# Side Chains at the Interface of a DUF3240 Minibinder

The target is a bacterial DUF3240 domain-containing protein: MNTEMNAPHDEQGAEWIRLNLVFPPALEDAVTGTLMTDITLPGFTLLHAEGHSSDFTHASIREQVRGRIDRRVLWVVIERERVDSLLAALRQRIASNDVRWWMEPVMAMGRLV

The starting design is a 76-residue minibinder: SEEDLELLRAVAKQLKERGKDNLDDLFNVVSVEHKGEKYFAYVNYDPDEDKVIVRLQHGDNERTLVVPKADFKKLQ

In silico complex, binder last:
Amino acid sequence: MNTEMNAPHDEQGAEWIRLNLVFPPALEDAVTGTLMTDITLPGFTLLHAEGHSSDFTHASIREQVRGRIDRRVLWVVIERERVDSLLAALRQRIASNDVRWWMEPVMAMGRLV
Amino acid sequence: SEEDLELLRAVAKQLKERGKDNLDDLFNVVSVEHKGEKYFAYVNYDPDEDKVIVRLQHGDNERTLVVPKADFKKLQ
């Protein structure tokens, strides 16, 4: 079988991905500070959100009463190859299991003009 | 206070567990659990006064503890 026609290029292997970070408000300064100080990025988007979960073990008293958990969501679009170093920088500064992350491939991107 | 000391010990041990024995780094954040309550601790080092500054966040409350580096190292 000749694999040259199917070159190792993955049709879904985006060079770029969107990294998602979800964390409590208390970690906002640590996450954004690390990204702005230790990693040069083109930018990131920070959103204020509410999480909904059946597990309130570590939620504040206010969150436990309301049944909603305040959260921050951060999006950054970067090259896939930079993800490991970005996560390493965060782990260097933040020793907490309260930061969740995942990545998604970016199908296409650009400036409008 | 005794509660502050217990919290500082938990923070110091968490930093050691994460390989942060060298406190000359200027910025570290750990989460610790104490008596069922979650705390976030921002840990910085002041080289001019040789002190560790721990900003503890618990729910909506925040307080700052300042400890000589030598005393903080004893907790690790």

The site includes the target's helical residues A26 to A30 and R91 to R93, with nearby loop residues P24 and I94 to D98. The binder faces it mainly with three strands. Every structure here is a computational prediction, and every outcome is a calculated assessment of its interface, with nothing measured.

Each variant is compared with the reference, the best design so far. Residues belong to the binder unless marked as the target's.

## 1. D25Y and V29S

Q: What happens with D25Y in a loop and V29S on the first strand?

A: Predicted affinity decreases. In the reference, V29 rests against target A30 and forms backbone hydrogen bonds with target R93 and A95, while D25 has no steady partner. Serine is less hydrophobic and less strand-favoring than valine, which may matter, but the variant's pose is too uncertain to tell.

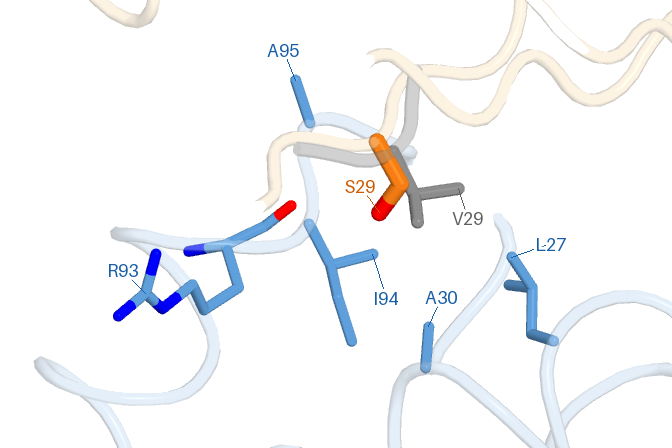
V29S overlaid on the earlier pose near target A30, R93 and A95, with the old side chain gray, the new one orange and target residues blue. Throughout, dashed lines are the polar contacts of just the one model drawn; the text goes by what most predictions agree on, which may be fewer bonds.

## 2. V29T and Q57Y

Q: How does V29T fare alongside Q57Y on the third strand?

A: The variant is predicted to bind worse. Threonine keeps valine's branched shape but brings a hydroxyl to a greasy contact, and tyrosine adds bulk where Q57 meets target A26. Either could be responsible, and no reliable pose emerges.

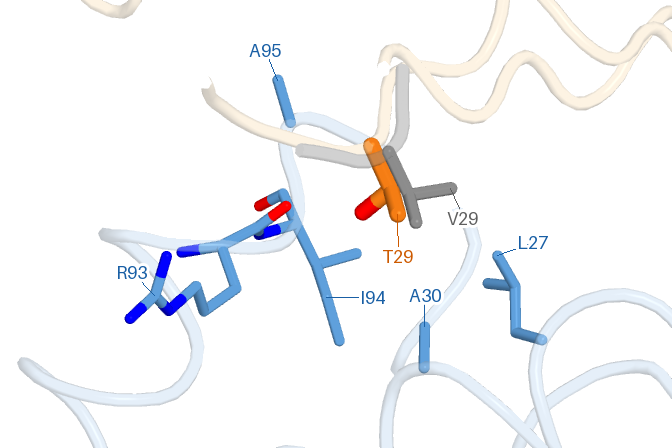
V29T overlaid on the earlier pose near target L27, A30 and I94.

## 3. F40I and R55K

Q: What about F40I on the second strand, with R55K on the third?

A: This pair ranks worse. The F40 ring lies against target P24, A26, L27 and D98, and R55 forms a salt bridge with target D29. Isoleucine may cover that patch less fully, and lysine has a shorter reach, but the modelled placement is unreliable.

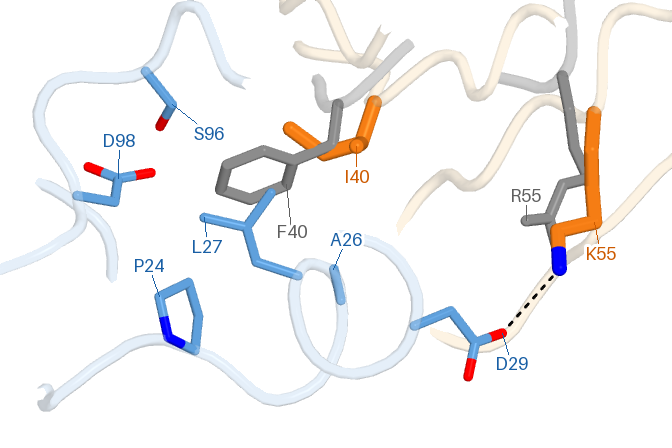
F40I and R55K with target P24, A26, L27, D29 and D98.

## 4. D25N and V30L

Q: What follows from D25N and the first-strand mutation V30L?

A: Predicted affinity is about unchanged. D25 has no lasting target contact and V30 only grazes target A95, so there may be little to lose. The variant's pose is doubtful, however, making this weak evidence of tolerance.

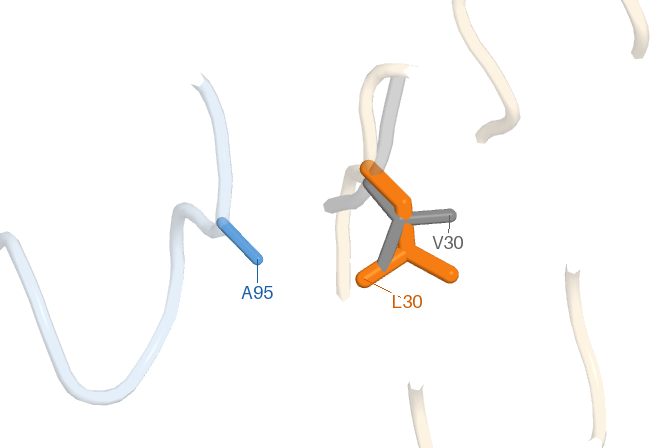
V30L beside target A95.

## 5. K20R and F27L

Q: How do K20R in a loop and F27L on the first strand compare with the reference?

A: They rank about the same. K20 donates a hydrogen bond to the target's Q92 backbone, whereas R20 hardly reaches that residue. Position 27 shifts from target A30 to target R93, and V29 gains contact with target I94. The R55 salt bridge and Y42's hydrogen bond to the target's A30 backbone disappear, so gains and losses may cancel.

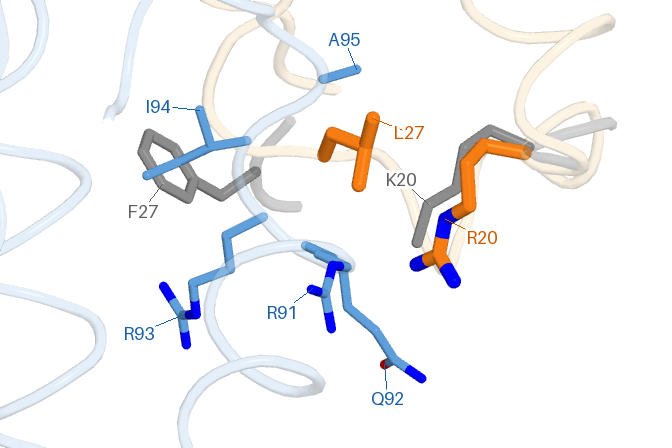
F27L and K20R near target Q92, R93 and I94, with the old binder overlaid on the new pose.

## 6. V29L and E33G

Q: What comes of two first-strand mutations, V29L and E33G?

A: Predicted affinity decreases. Leucine stays hydrophobic but changes the shape presented to target A30. E33 has no steady target contact, though glycine could loosen its strand. Without a trustworthy pose, both explanations remain guesses.

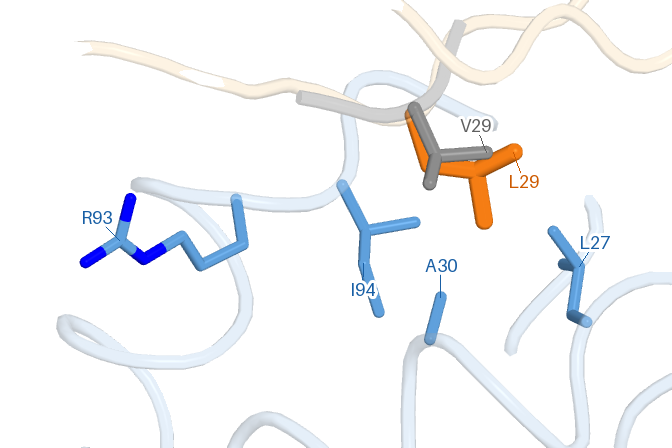
V29L overlaid on the earlier pose near target L27, A30 and I94.

## 7. F27V and R55I

Q: What if F27V is paired with R55I?

A: The ranking is essentially unchanged. V27 gives up the ring's contact with target A30 and only brushes target R93. I55 cannot form the salt bridge, and Y42 loses its bond to target A30. The contacts do not explain why these losses cost so little.

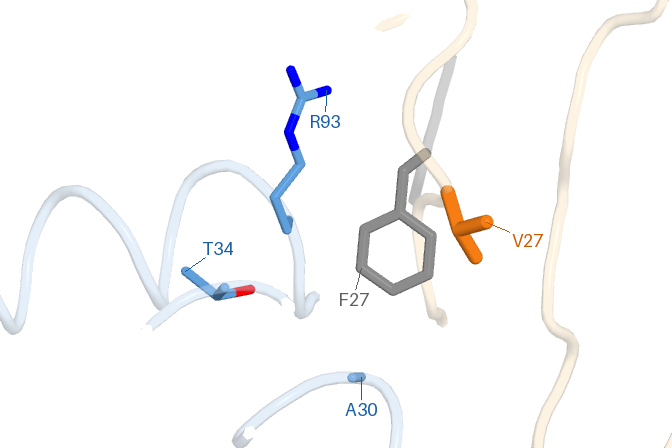
F27V with target A30, T34 and R93.

## 8. L26D and K38S

Q: Where do the loop mutation L26D and the second-strand mutation K38S leave the design?

A: It is predicted to bind about as well as before. L26 only skims target R93, while K38 lies against target H58 and pairs with target D98. Serine cannot keep that salt bridge, but the pose is too uncertain to show whether anything compensates.

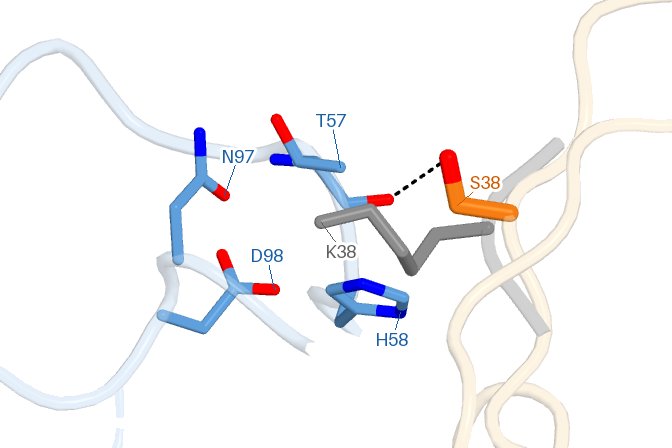
K38S with target H58, N97 and D98.

## 9. K20L and Q57I

Q: What is the effect of K20L together with Q57I?

A: Predicted affinity increases greatly, and this variant becomes the reference. L20 replaces a backbone hydrogen bond to target Q92 with packing against that residue. I57 keeps the contact with target A26, now through a nonpolar, strand-favoring side chain. Both plausibly bury surface with less cost for shedding water, though their contributions cannot be separated.

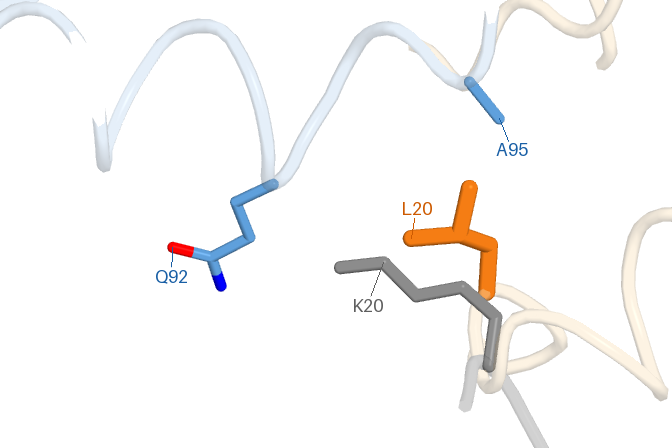
K20L beside target Q92 and A95.

## 10. S31E and Y42F

Q: How does the design respond to S31E on the first strand and Y42F on the second?

A: It ranks far worse. Y42 hydrogen-bonds to the target backbone at A26 and A30; phenylalanine lacks the hydroxyl and only leans on target A26 and L27. E31 bonds to target S96, but loses S31's backbone bond with target A95 and brings negative charge near target D98. The R55 salt bridge and some V29 and V30 packing also go. Both lost hydrogen bonds and repulsion probably contribute.

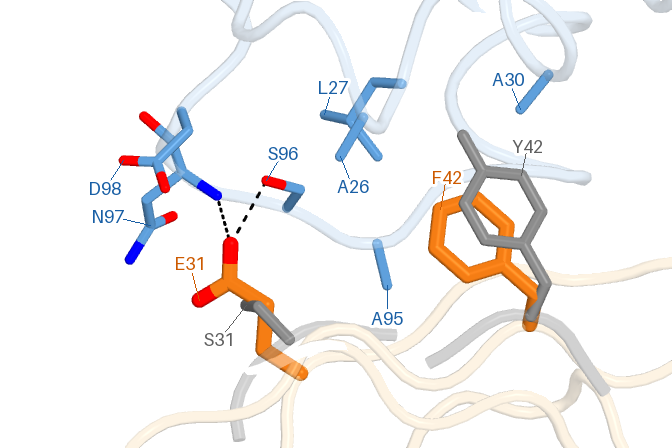
Y42F and S31E with target A26, A30, A95, S96 and D98.

## 11. F27R and F40Y

Q: What do F27R and F40Y do together?

A: The variant is predicted to bind better and takes over as the reference. Y40 keeps the ring's packing partners and adds a hydrogen bond to target D98. R27 loses contact with target A30 and G33, but lies along target R93 and bonds to it through the backbone, despite their like charges. N28 also gains a bond to the target's Q92 backbone. The added hydrogen bonds may outweigh the repulsion.

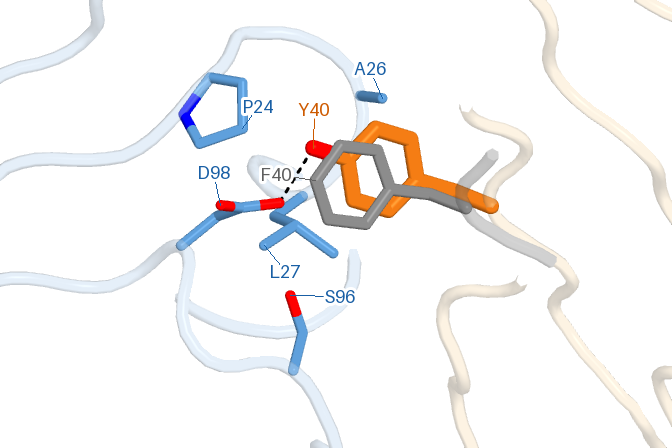
F40Y with target P24, A26, L27 and D98.

## 12. Q14Y and R55L

Q: What results from Q14Y in the first helix, combined with R55L?

A: Predicted affinity decreases sharply. Y14 bonds to the backbone of target A95, which Q14 scarcely reaches. However, L55 loses the salt bridge, R18 leaves target A95, and N28 loses its bond to target Q92. Since R55I is tolerated in variant 7, the salt bridge may be only part of the explanation.

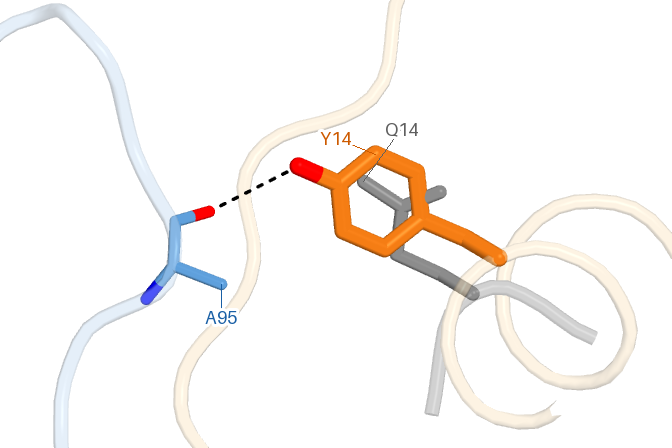
Q14Y beside target A95.

## 13. V29G and Y40Q

Q: How do V29G and Y40Q fare?

A: They rank far worse, and the variant has no dependable pose. Glycine removes the side chain facing target A30 and may loosen the strand that pairs with target R93 and A95. Glutamine can hydrogen-bond but has no ring to cover target P24, A26 and L27.

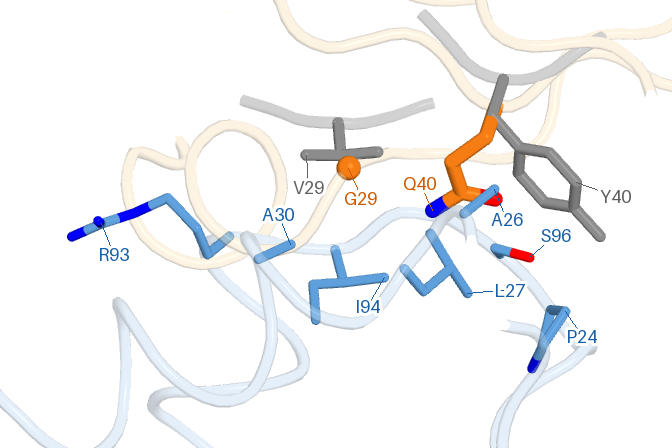
Y40Q and V29G overlaid on the earlier pose near target P24, A26, L27 and A30.

## 14. V30L and Y42M

Q: What happens when V30L accompanies Y42M?

A: The design is predicted to bind much worse. M42 makes no steady contact, giving up tyrosine's two backbone hydrogen bonds and its packing on target A26, D29 and A30. L30 only grazes target A95, where V30 packs. R27's backbone bond and the R55 salt bridge also vanish. Y42M is the likelier cause, given variant 10 and the neutral, if uncertain, result with V30L in variant 4.

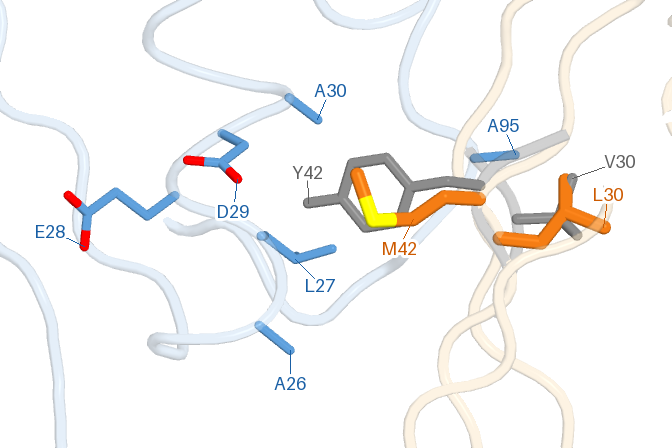
Y42M and V30L with target A26, D29, A30 and A95.

## 15. N28L and Q76M

Q: What about N28L on the first strand, with Q76M at the C-terminus?

A: Predicted affinity increases, making this the new reference. L28 trades asparagine's bond to target Q92 for packing against target R93, whose long side chain offers nonpolar surface. V29 moves from target A30 to target L27 and I94, while S31 loses its backbone bond with target A95. Position 76 has no steady contact before or after, so N28L is the more plausible source of the gain.

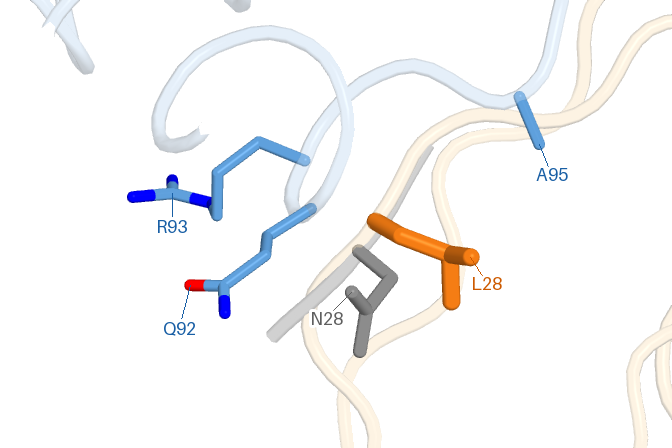
N28L with target Q92, R93 and A95.

## 16. R27N and R55A

Q: How does R27N with R55A compare?

A: It ranks worse. N27 still packs against target R93, removes the like-charge pairing and regains a backbone hydrogen bond. A55, however, loses the salt bridge to target D29. That loss may dominate in this reference, although neither mutation is tested alone.

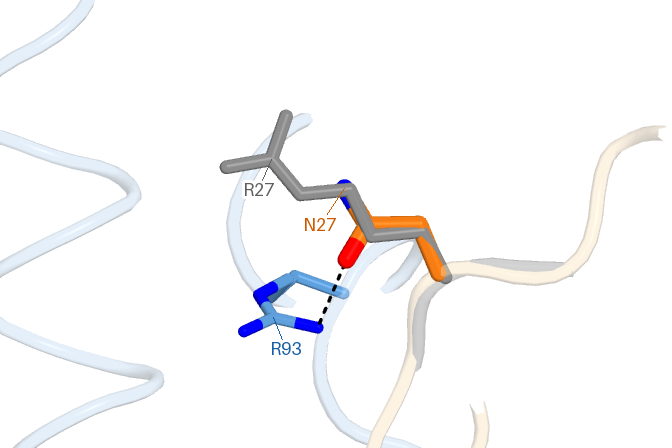
R27N beside target R93.

## 17. S31T and Y40L

Q: What follows from S31T and Y40L?

A: Predicted affinity decreases greatly. T31 gains a hydrogen bond to target S96, which S31 hardly contacts. L40 still meets target A26 and L27 but loses target P24 and D98, including the hydrogen bond. V29 leaves target I94, and Y42 loses its bond to target A30. Removing the ring probably matters most, in line with variants 3 and 13.

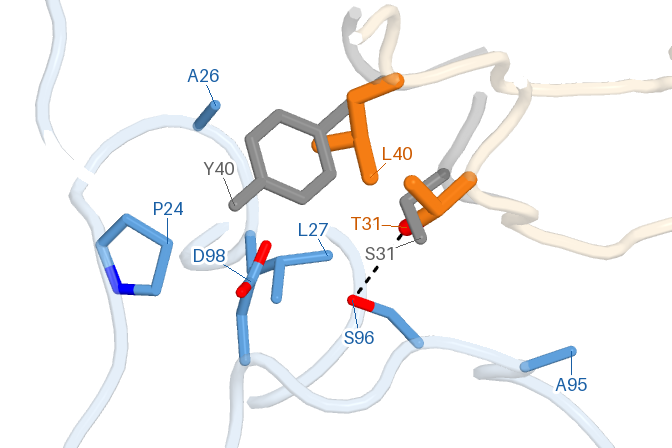
Y40L and S31T with target P24, A26, L27, S96 and D98.

## What the target wants

The best design is variant 15, carrying K20L, F27R, N28L, F40Y, Q57I and Q76M: SEEDLELLRAVAKQLKERGLDNLDDLRLVVSVEHKGEKYYAYVNYDPDEDKVIVRLIHGDNERTLVVPKADFKKLM

It ranks far better than the start, and its interface is predicted with confidence.

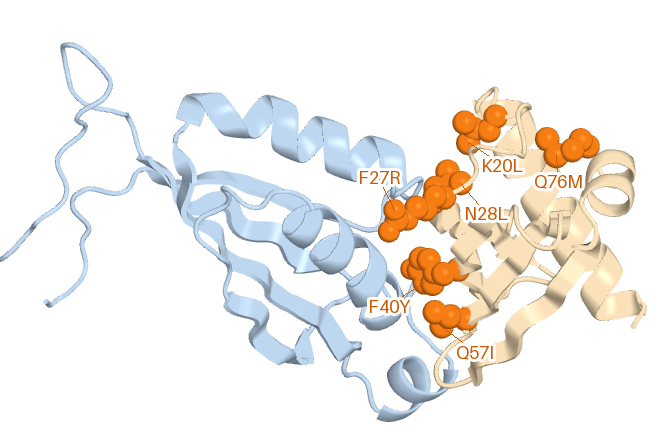
The final complex, with the target pale blue, the binder pale orange and side chains that differ from the start as orange spheres.

The predictions favor a core of three binder residues. V29 pairs its backbone with target R93 and A95 and packs against target L27 and I94. An aromatic ring at 40, preferably tyrosine, covers target P24, A26 and L27, with the hydroxyl reaching target D98. Y42 packs on the target helix and bonds to its backbone at A26 and A30. Every variant replacing V29 or Y42, or removing the ring at 40, ranks worse, though each carries a second mutation.

Around this core, the predictions favor nonpolar side chains at 20, 28 and 57, while position 27 accepts varied chemistry. R55 opposite target D29 is worth keeping, although losing that salt bridge is not always costly. They suggest avoiding negative charge near target D98, and avoiding new hydrogen bonds that come at the expense of established contacts.